# Fitting a minibinder to a Leptospira HD domain protein

The surface this binder covers is mostly helical: a patch of leucines and aromatic rings, with many acidic side chains and a few basic ones nearby. It belongs to an HD domain-containing protein from Leptospira, and the 73-residue minibinder meets it with its second and third helices.

The target sequence, possibly one domain of the full protein: MNRVFLDSWKDGIQLLKDLKASRSLINHHELVIETAEKILDRLPTVVKHLIDRDSVLIGCSVHDIGKIIKPAEENKPGKNHELAGRDLLLSLGISPKIARYCMIHSLPEEKLYLEELFVGIADNLWKGSRDLTKELCFYQKSTALLNHKDELLFKKLDDVFERISDENFRSYKEYLKVNRVSV

The starting binder: MSRLERLRRRGGLAAMVLYFKAVGELALEGSSAGISEEDIERGRRILRRYAERHDIDIDVDDLVDAVVEEVER

Backbone model:
């Protein structure tokens, strides 16, 4: 029995490498982590305090690990790789809380915890896409947890996500141009 | 059933997103004298651009009118 301990997102990335994840899959996780860090740096302070930074970054680092077991070549949401990822992490002795990050697209948004919604948001923003359903649910759960009503909170969050989406989309387009250029 | 509730039913989640966006944008424009026509028109432009950008098929003008009525009650 090989037990794995995830103390940081770097341990999650190392786990992917140890399990022979493709370079593309590792790069995906790294981009999602980078995006999560951008979000955390720009969130309103009261919302940031609702989120365990280490937990969400670990979640970002392993959320798609099940693609090692179920390598899909088609761009489709997959329930099979999500279950495989959760089960893999559990088999390595990783907590159910962390393993549940693999399930963020299989579970209804109302059943996701705030930090799971956060990871799902980052998993779209990295390429300049937005998951407005998860963003709305994130806003609603944040509001429920705060003792103070802020009528501007949705706008503040939306501005953060829109700016990061724009920045990342420009970076994504530049990456596509460079990689499509052939001799 | 209020106008806002009808919009929410027809548009579902997309209507809820636009509603909260509108509340946020128009709350910035509010004053002790109420929301001016200029502020309302600015809000409409912002929300039309937002709906277009995110491919949201909701009557923005009707939504803004409903939000303004709610705020000014």
């Amino acid at each position: 029995m090989n037990r794995v301990f995830l103390d940081s997102w770097k341990d999650g990335i190392q786990l992917l490498k140890d399990l022979k994840a493709s370079r593309s899959l590792i790069n995906h996780h790294e981009l999602v982590i980078e995006t999560a860090e951008k979000i955390l740096d720009r969130l309103p302070t009261v919302v940031k305090h609702l989120i365990d930074r280490d937990s969400v970054l670990i979640g970002c680092s392993v959320h798609d690990i099940g693609k090692i077991i179920k390598p899909a070549e088609e761009n489709k949401p997959g329930k099979n790789h999500e279950l495989a990822g959760r089960d893999l992490l559990l088999s390595l002795g990783i907590s159910p809380k962390i393993a549940r990050y693999c399930m963020i697209h299989s579970l209804p948004e109302e059943k996701l915890y705030l930090e799971e919604l956060f990871v799902g948001i980052a998993d779209n923003l990295w390429k300049g896409s937005r998951d407005l359903t998860k963003e709305l649910c994130f806003y609603q759960k944040s509001t429920a947890l705060l003792n103070h009503k802020d009528e501007l909170l949705f706008k503040k969050l939306d501005d953060v996500f829109e700016r990061i989406s724009d920045e990342n989309f420009r970076s994504y387009k530049e990456y596509l141009k460079v990689n499509r250029v052939s001799v | 059933m209020s106008r806002l509730e009808r919009l929410r039913r027809r548009g579902g989640l997309a209507a809820m997103v636009l509603y909260f966006k509108a509340v946020g944008e128009l709350a910035l424009e509010g004053s002790s004298a109420g929301i001016s026509e200029e502020d309302i028109e600015r809000g409409r432009r912002i929300l039309r651009r937002y709906a277009e950008r995110h491919d949201i098929d909701i009557d923005v003008d009707d939504l803004v009118d409903a939000v303004v009525e709610e705020v000014e009650r």

Every structure and every effect on binding here comes from a computer model, so treat them as informed guesses, not measurements.

At the start, the binder's L13, V17 and F20 gather around the target's L136, while its K21, Y50, R53 and H54 make polar contacts with acidic residues. Each step makes one or two substitutions in the baseline, the best binder so far.

## 1. G24F and R53Y

Is predicted binding stronger or weaker with G24F and R53Y? Weaker, and the model cannot place this variant reliably.

The binder's G24 only grazes the target's E151, L152 and K155, and a phenylalanine ring may not fit there. Tyrosine at 53 gives up the charge that pairs with the target's E162 and D166. Either could be responsible, and the starting design remains the baseline.

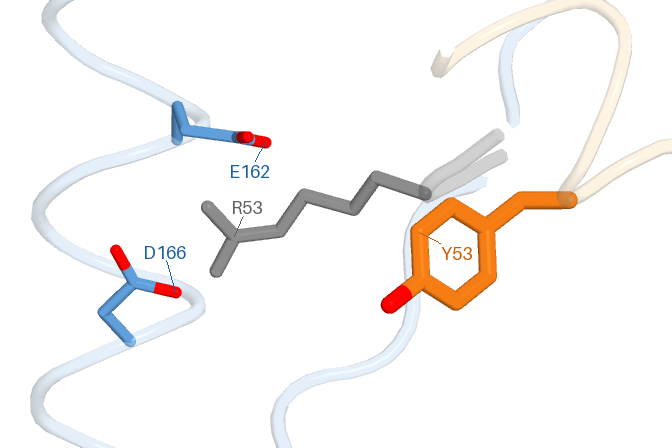
R53Y overlaid on the earlier pose near the target's E162 and D166, with the old side chain gray, the new one orange and target residues blue. In every panel, a dashed line is a polar contact in that particular model; only those that persist from model to model count as bonds in the text.

## 2. A27I and L28A

Suppose the binder takes A27I and L28A. What happens to binding? It is predicted to improve.

Alanine at 27 hardly reaches the target's E151 and L152, whereas isoleucine rests against both. Position 28, once trimmed, lets go of L152 but still touches K155. Moving the hydrophobic bulk one position along may suit this spot better, though neither substitution is tested alone. Both enter the baseline.

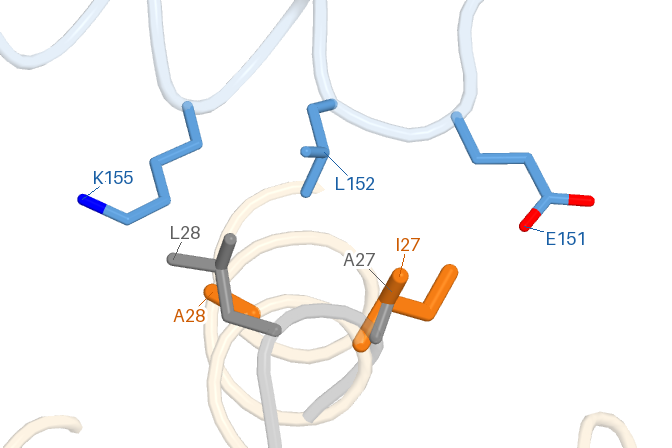
A27I and L28A beside the target's E151, L152 and K155.

## 3. F20W

Is F20W tolerated without loss of predicted affinity? No, it drops.

The binder's F20 nestles among the target's L136, Y139 and F154, and tryptophan touches the same residues. The contacts alone don't explain the loss, though the larger ring may fit less comfortably. F20 stays.

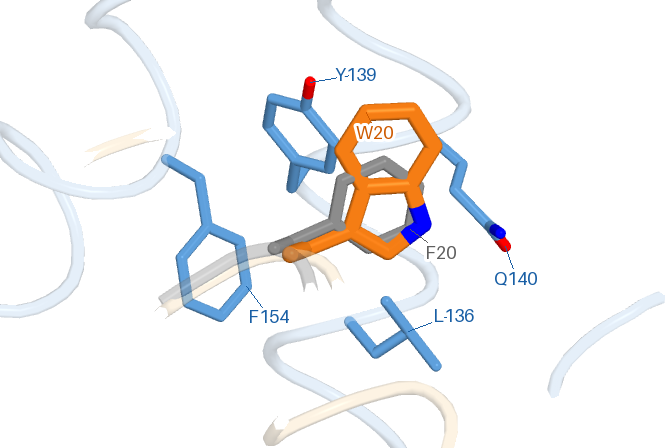
F20W among the target's L136, Y139, Q140 and F154.

## 4. L13K

Stronger or weaker: which describes the modelled binding of L13K? Stronger.

Leucine lies against the target's T133 and L136. Lysine keeps those contacts, and its charged tip forms salt bridges with the target's E109 and E110. A long carbon chain ending in a positive charge plausibly suits this border between nonpolar and acidic surface. Although the binder's H54 loses touch with the target's R130, K13 joins the baseline.

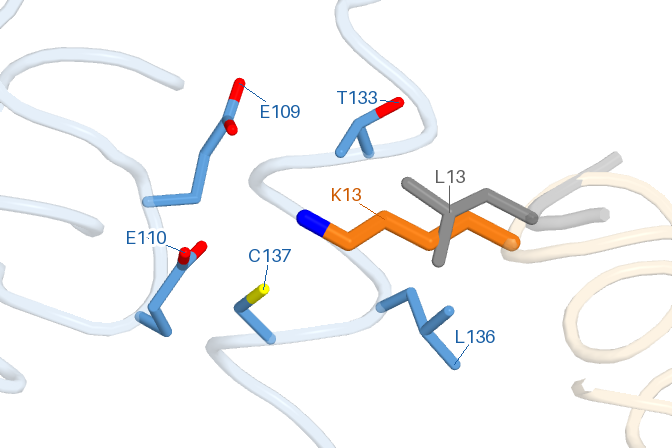
L13K with the target's E109, E110, T133, L136 and C137.

## 5. F20W and E25P

What would F20W and E25P do together? Predicted binding falls sharply, with no dependable placement on the target.

In the baseline, the binder's E25 leans on the target's K155 and forms a salt bridge with it. Proline removes that charge and tends to disrupt a helix, which probably compounds the cost already seen for F20W. Neither is kept.

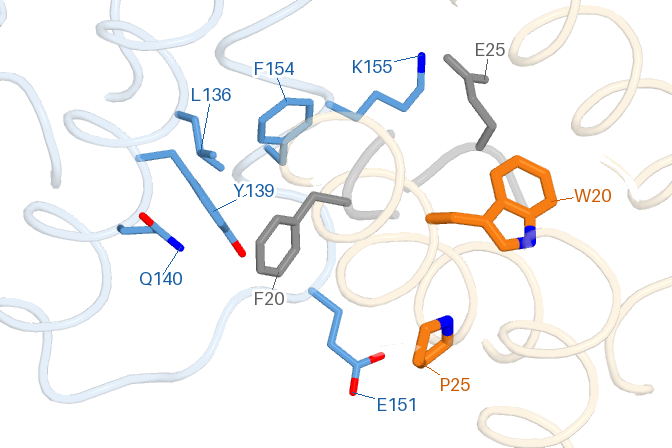
F20W and E25P overlaid on the earlier pose, with the target's L136, Y139, Q140, E151, F154 and K155.

## 6. K13M and H54F

Can the binder take K13M and H54F without losing affinity? Yes, the prediction is about unchanged.

Methionine touches the target's T133 and L136 but cannot form salt bridges with E109 and E110. Phenylalanine at 54 keeps histidine's contact with the target's L132 and adds R130, while the binder's R53 loses its bridge to D166. With no net gain, the baseline stands.

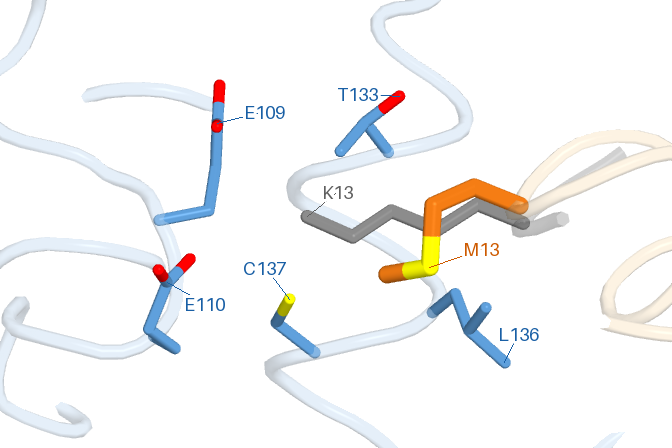
K13M near the target's E109, E110, T133, L136 and C137.

## 7. I27V

Does I27V make predicted binding stronger or weaker? Neither; it is about equal.

Valine is a carbon shorter but still sits against the target's E151 and L152, and the binder's R53 settles against the target's E162. Either branched side chain seems enough at 27. The baseline keeps isoleucine.

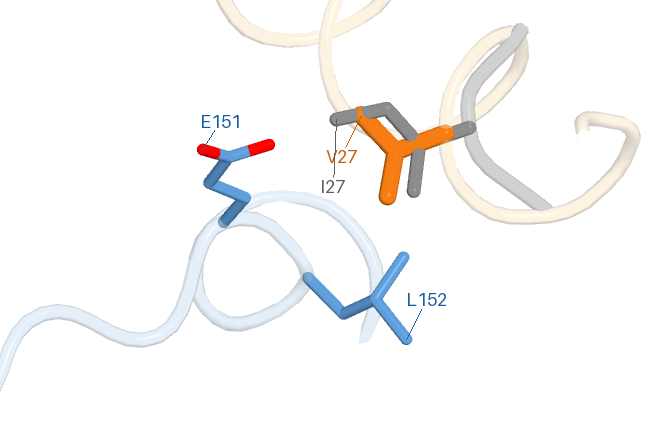
I27V next to the target's E151 and L152.

## 8. G24V and A28I

Say we introduce G24V and A28I. How does binding respond? It is expected to weaken greatly.

The binder adopts a different pose, in which neither position holds a steady contact. Before, G24 skimmed the target's E151, L152 and K155, and A28 touched K155. Branched side chains may crowd this close approach. Since position 28 held a leucine at the start, 24 is the likelier culprit. Both substitutions are dropped.

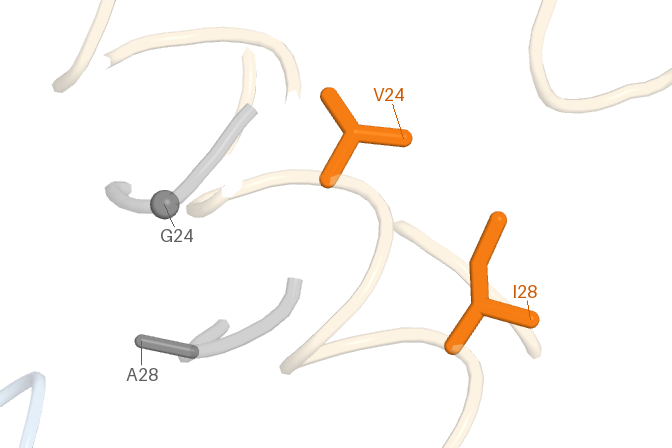
G24V and A28I with the old binder overlaid on the new pose, where no target residue is near enough to draw.

## 9. G24N and A28V

Are G24N and A28V tolerated? No, predicted affinity falls a long way, and the model finds no convincing pose.

Polar asparagine brings no rescue at 24, and valine again enlarges the residue facing the target's K155. Every replacement of G24 so far has fared poorly, which suggests a lack of room, although each comes with a second substitution. The baseline is unchanged.

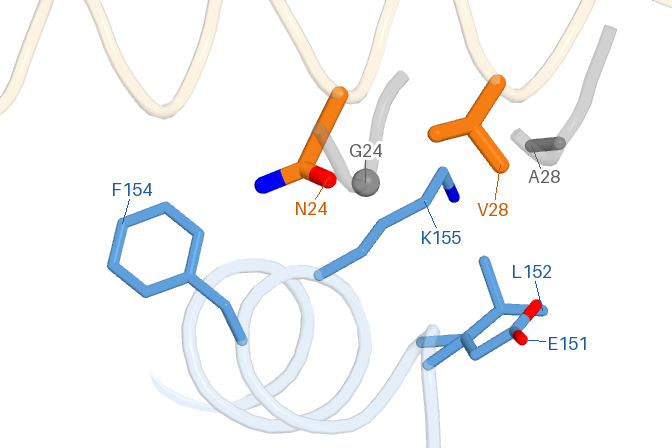
G24N and A28V with the target's E151, L152, F154 and K155.

## 10. K21E

Pick the word for K21E's predicted binding: stronger or weaker? Much weaker, with the binder's position left uncertain.

The binder's K21 lays its chain against the target's F154 and pairs its charge with D158. Glutamate would put a negative charge beside that aspartate, probably turning attraction into repulsion. As a lone substitution, it shows that this position matters. K21 stays.

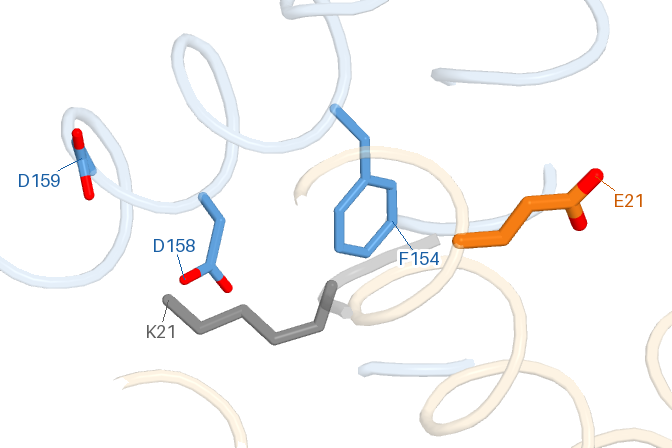
K21E overlaid on the earlier pose, near the target's F154, D158 and D159.

## 11. K21L and I27K

Suppose K21L and I27K go in together. What follows? Modelled binding weakens severely.

Leucine at 21 touches the target's F154, K155 and D158 but forms no salt bridge. Lysine at 27 gains one with the target's E151, giving up isoleucine's nonpolar contact with L152. The pose shifts, and the binder's A28 comes away from K155. The new charge pair evidently cannot make up for the losses, and neither substitution is kept.

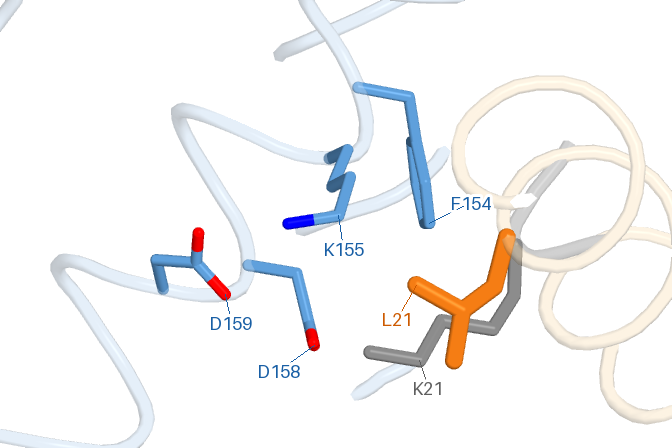
K21L with the target's F154, K155, D158 and D159.

## 12. K13M

Is K13M tolerated on its own? Yes, with predicted affinity about the same.

The salt bridges to the target's E109 and E110 disappear, while contact with T133 and L136 remains. Elsewhere, the binder's H54 regains the target's R130 and its M16 loses L136. Charge is therefore unlikely to be the whole explanation for step 4: lysine and methionine are both long and unbranched, and that shape may matter too. The baseline retains K13.

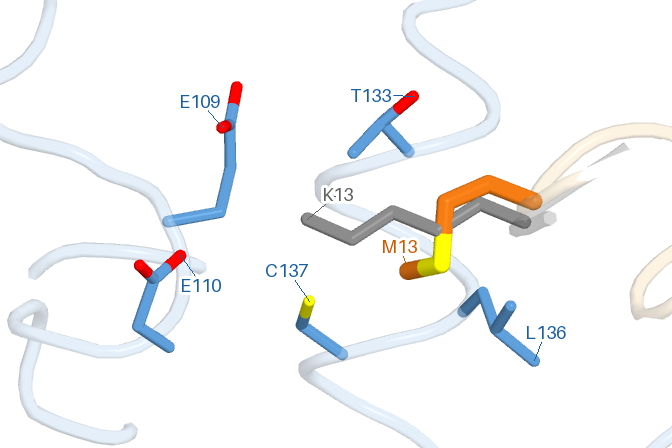
K13M alongside the target's E109, E110, T133, L136 and C137.

## 13. E25Y

Is the E25Y variant predicted to bind more strongly or more weakly? Far more weakly, and its pose cannot be pinned down.

The binder's E25 sits near the target's D159, a like charge, so removing it might look helpful. But tyrosine also forfeits the salt bridge to the target's K155 and adds a bulky ring. Together with step 5, this suggests that the pairing is worth the nearby repulsion. E25 stays.

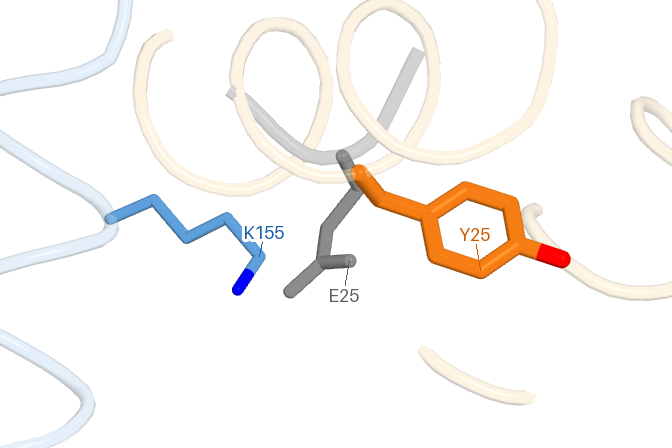
E25Y beside the target's K155.

## 14. K21W and H54M

What happens if the binder gains K21W and H54M? Computed binding drops steeply, and no trustworthy pose emerges.

Tryptophan cannot replace lysine's salt bridge to the target's D158, and methionine changes the residue resting on the target's L132. Position 54 accepted phenylalanine in step 6, whereas every variant without K21 has suffered, so suspicion falls mainly on 21. The baseline holds.

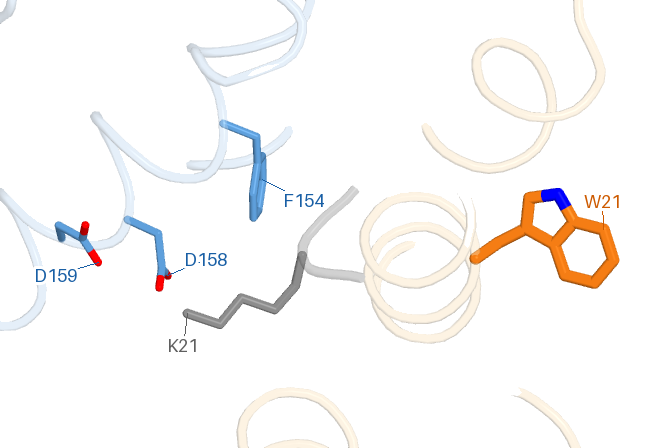
K21W overlaid on the earlier pose, with the target's F154, D158 and D159.

## 15. A14R and E29M

Are A14R and E29M tolerated without loss of affinity? Yes, and predicted affinity even improves.

Neither of the original binder residues has a steady contact with the target. Arginine at 14 just brushes the target's L132 and T133, methionine at 29 makes no lasting contact, and the binder's M16 slips off the target's L136. These contacts don't account for the gain. Both substitutions make the binder more positive, which might suit this acidic surface, and both enter the baseline.

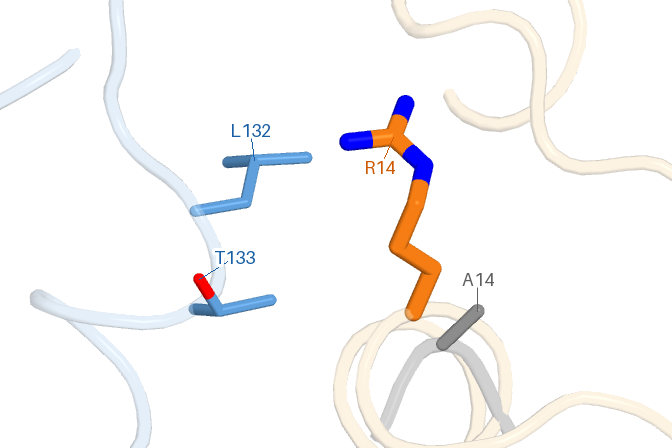
A14R near the target's L132 and T133.

## 16. K13V and K21E

With K13V and K21E, is modelled binding stronger or weaker? Very much weaker.

The binder moves to another pose, where neither residue keeps hold of the target. K13's links to the target's E109, E110 and T133 are gone, as are K21's to F154 and D158. K21E was very damaging by itself, so this says little about valine at 13. Both are discarded.

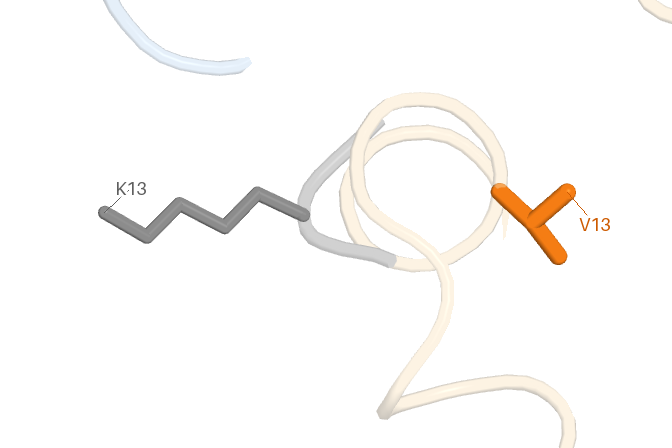
K13V with the old binder overlaid on the new pose, and no target residue close enough to show.

## 17. K13V and V17L

Suppose K13V is paired with V17L. What does binding do? It is predicted to weaken.

Valine at 13 touches the target's T133 and L136 but loses the salt bridges to E109 and E110. Leucine at 17 keeps the target's L132 and L136 and also reaches F154. Meanwhile the binder's M16 returns to L136, and its K21 gains a bridge to the target's D159.

The added contacts bring no net benefit. Valine may be too short at 13, or leucine too large at 17, and this pair cannot tell us which. The baseline stays.

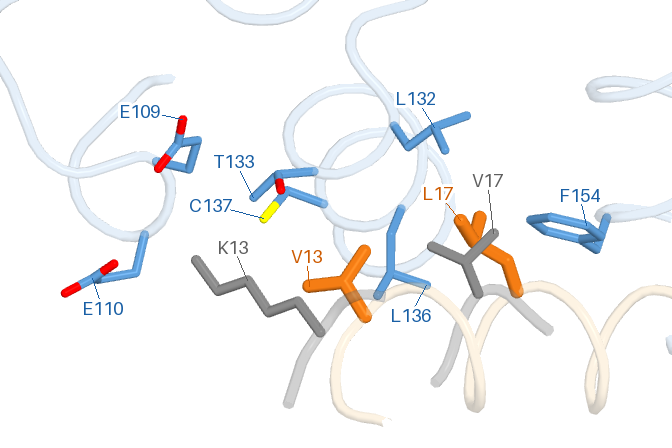
K13V and V17L with the target's E109, E110, L132, T133, L136, C137 and F154.

## 18. M16Q

Does the binder tolerate M16Q? Yes, its expected affinity hardly changes.

Methionine and glutamine both only skim the target's L136, so this position seems to ask little of its side chain. The binder's R53 gains a close contact with the target's E162, with no clear benefit. M16 is retained.

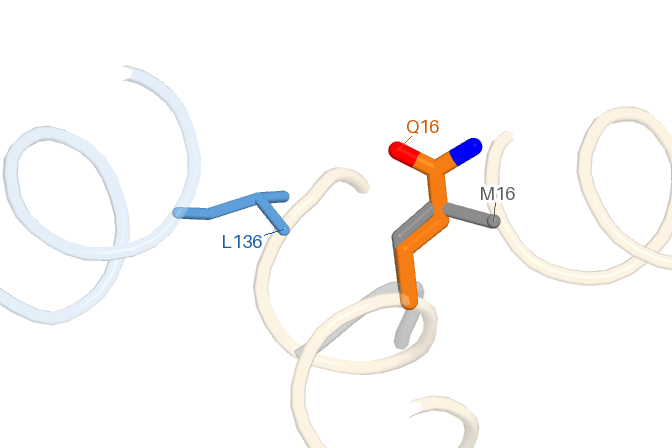
M16Q beside the target's L136.

## What this target wants

The best design overall is the baseline from step 15, carrying L13K, A14R, A27I, L28A and E29M. It is predicted to bind far better than the starting design, and the model is confident about its interface.

Its sequence: MSRLERLRRRGGKRAMVLYFKAVGELIAMGSSAGISEEDIERGRRILRRYAERHDIDIDVDDLVDAVVEEVER

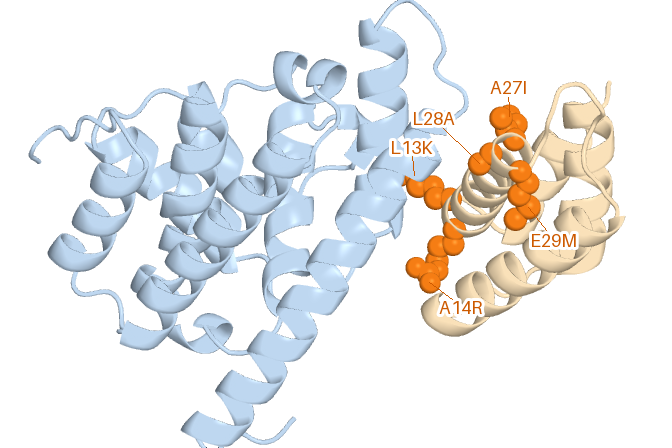
The final complex, with the target pale blue, the binder pale orange and the side chains that differ from the start as orange spheres.

The predictions favor a binder whose second helix carries most of the interface. Its V17 and F20 cover the target's nonpolar patch of L132, L136, Y139 and F154, with phenylalanine preferred to tryptophan. Position 13 does well with a long, unbranched side chain, either lysine reaching the target's E109 and E110 or methionine. Isoleucine or valine at 27, with alanine at 28, suits the surface around the target's E151, L152 and K155.

The predictions also favor matched charges: the binder's K21 against the target's D158, and its E25 against K155. On the binder's third helix, Y50 hydrogen-bonds to the target's D158, R53 pairs with E162 and D166, and H54 rests on L132, though none is tested alone. The binder's R14 and M29 help as a pair, for reasons that remain unclear.

The substitutions to avoid, by these predictions, are those that reverse or remove the charge at 21, put proline or tyrosine at 25, or enlarge the ring at 20. Position 24 is probably best left as glycine, where the binder passes close to the target.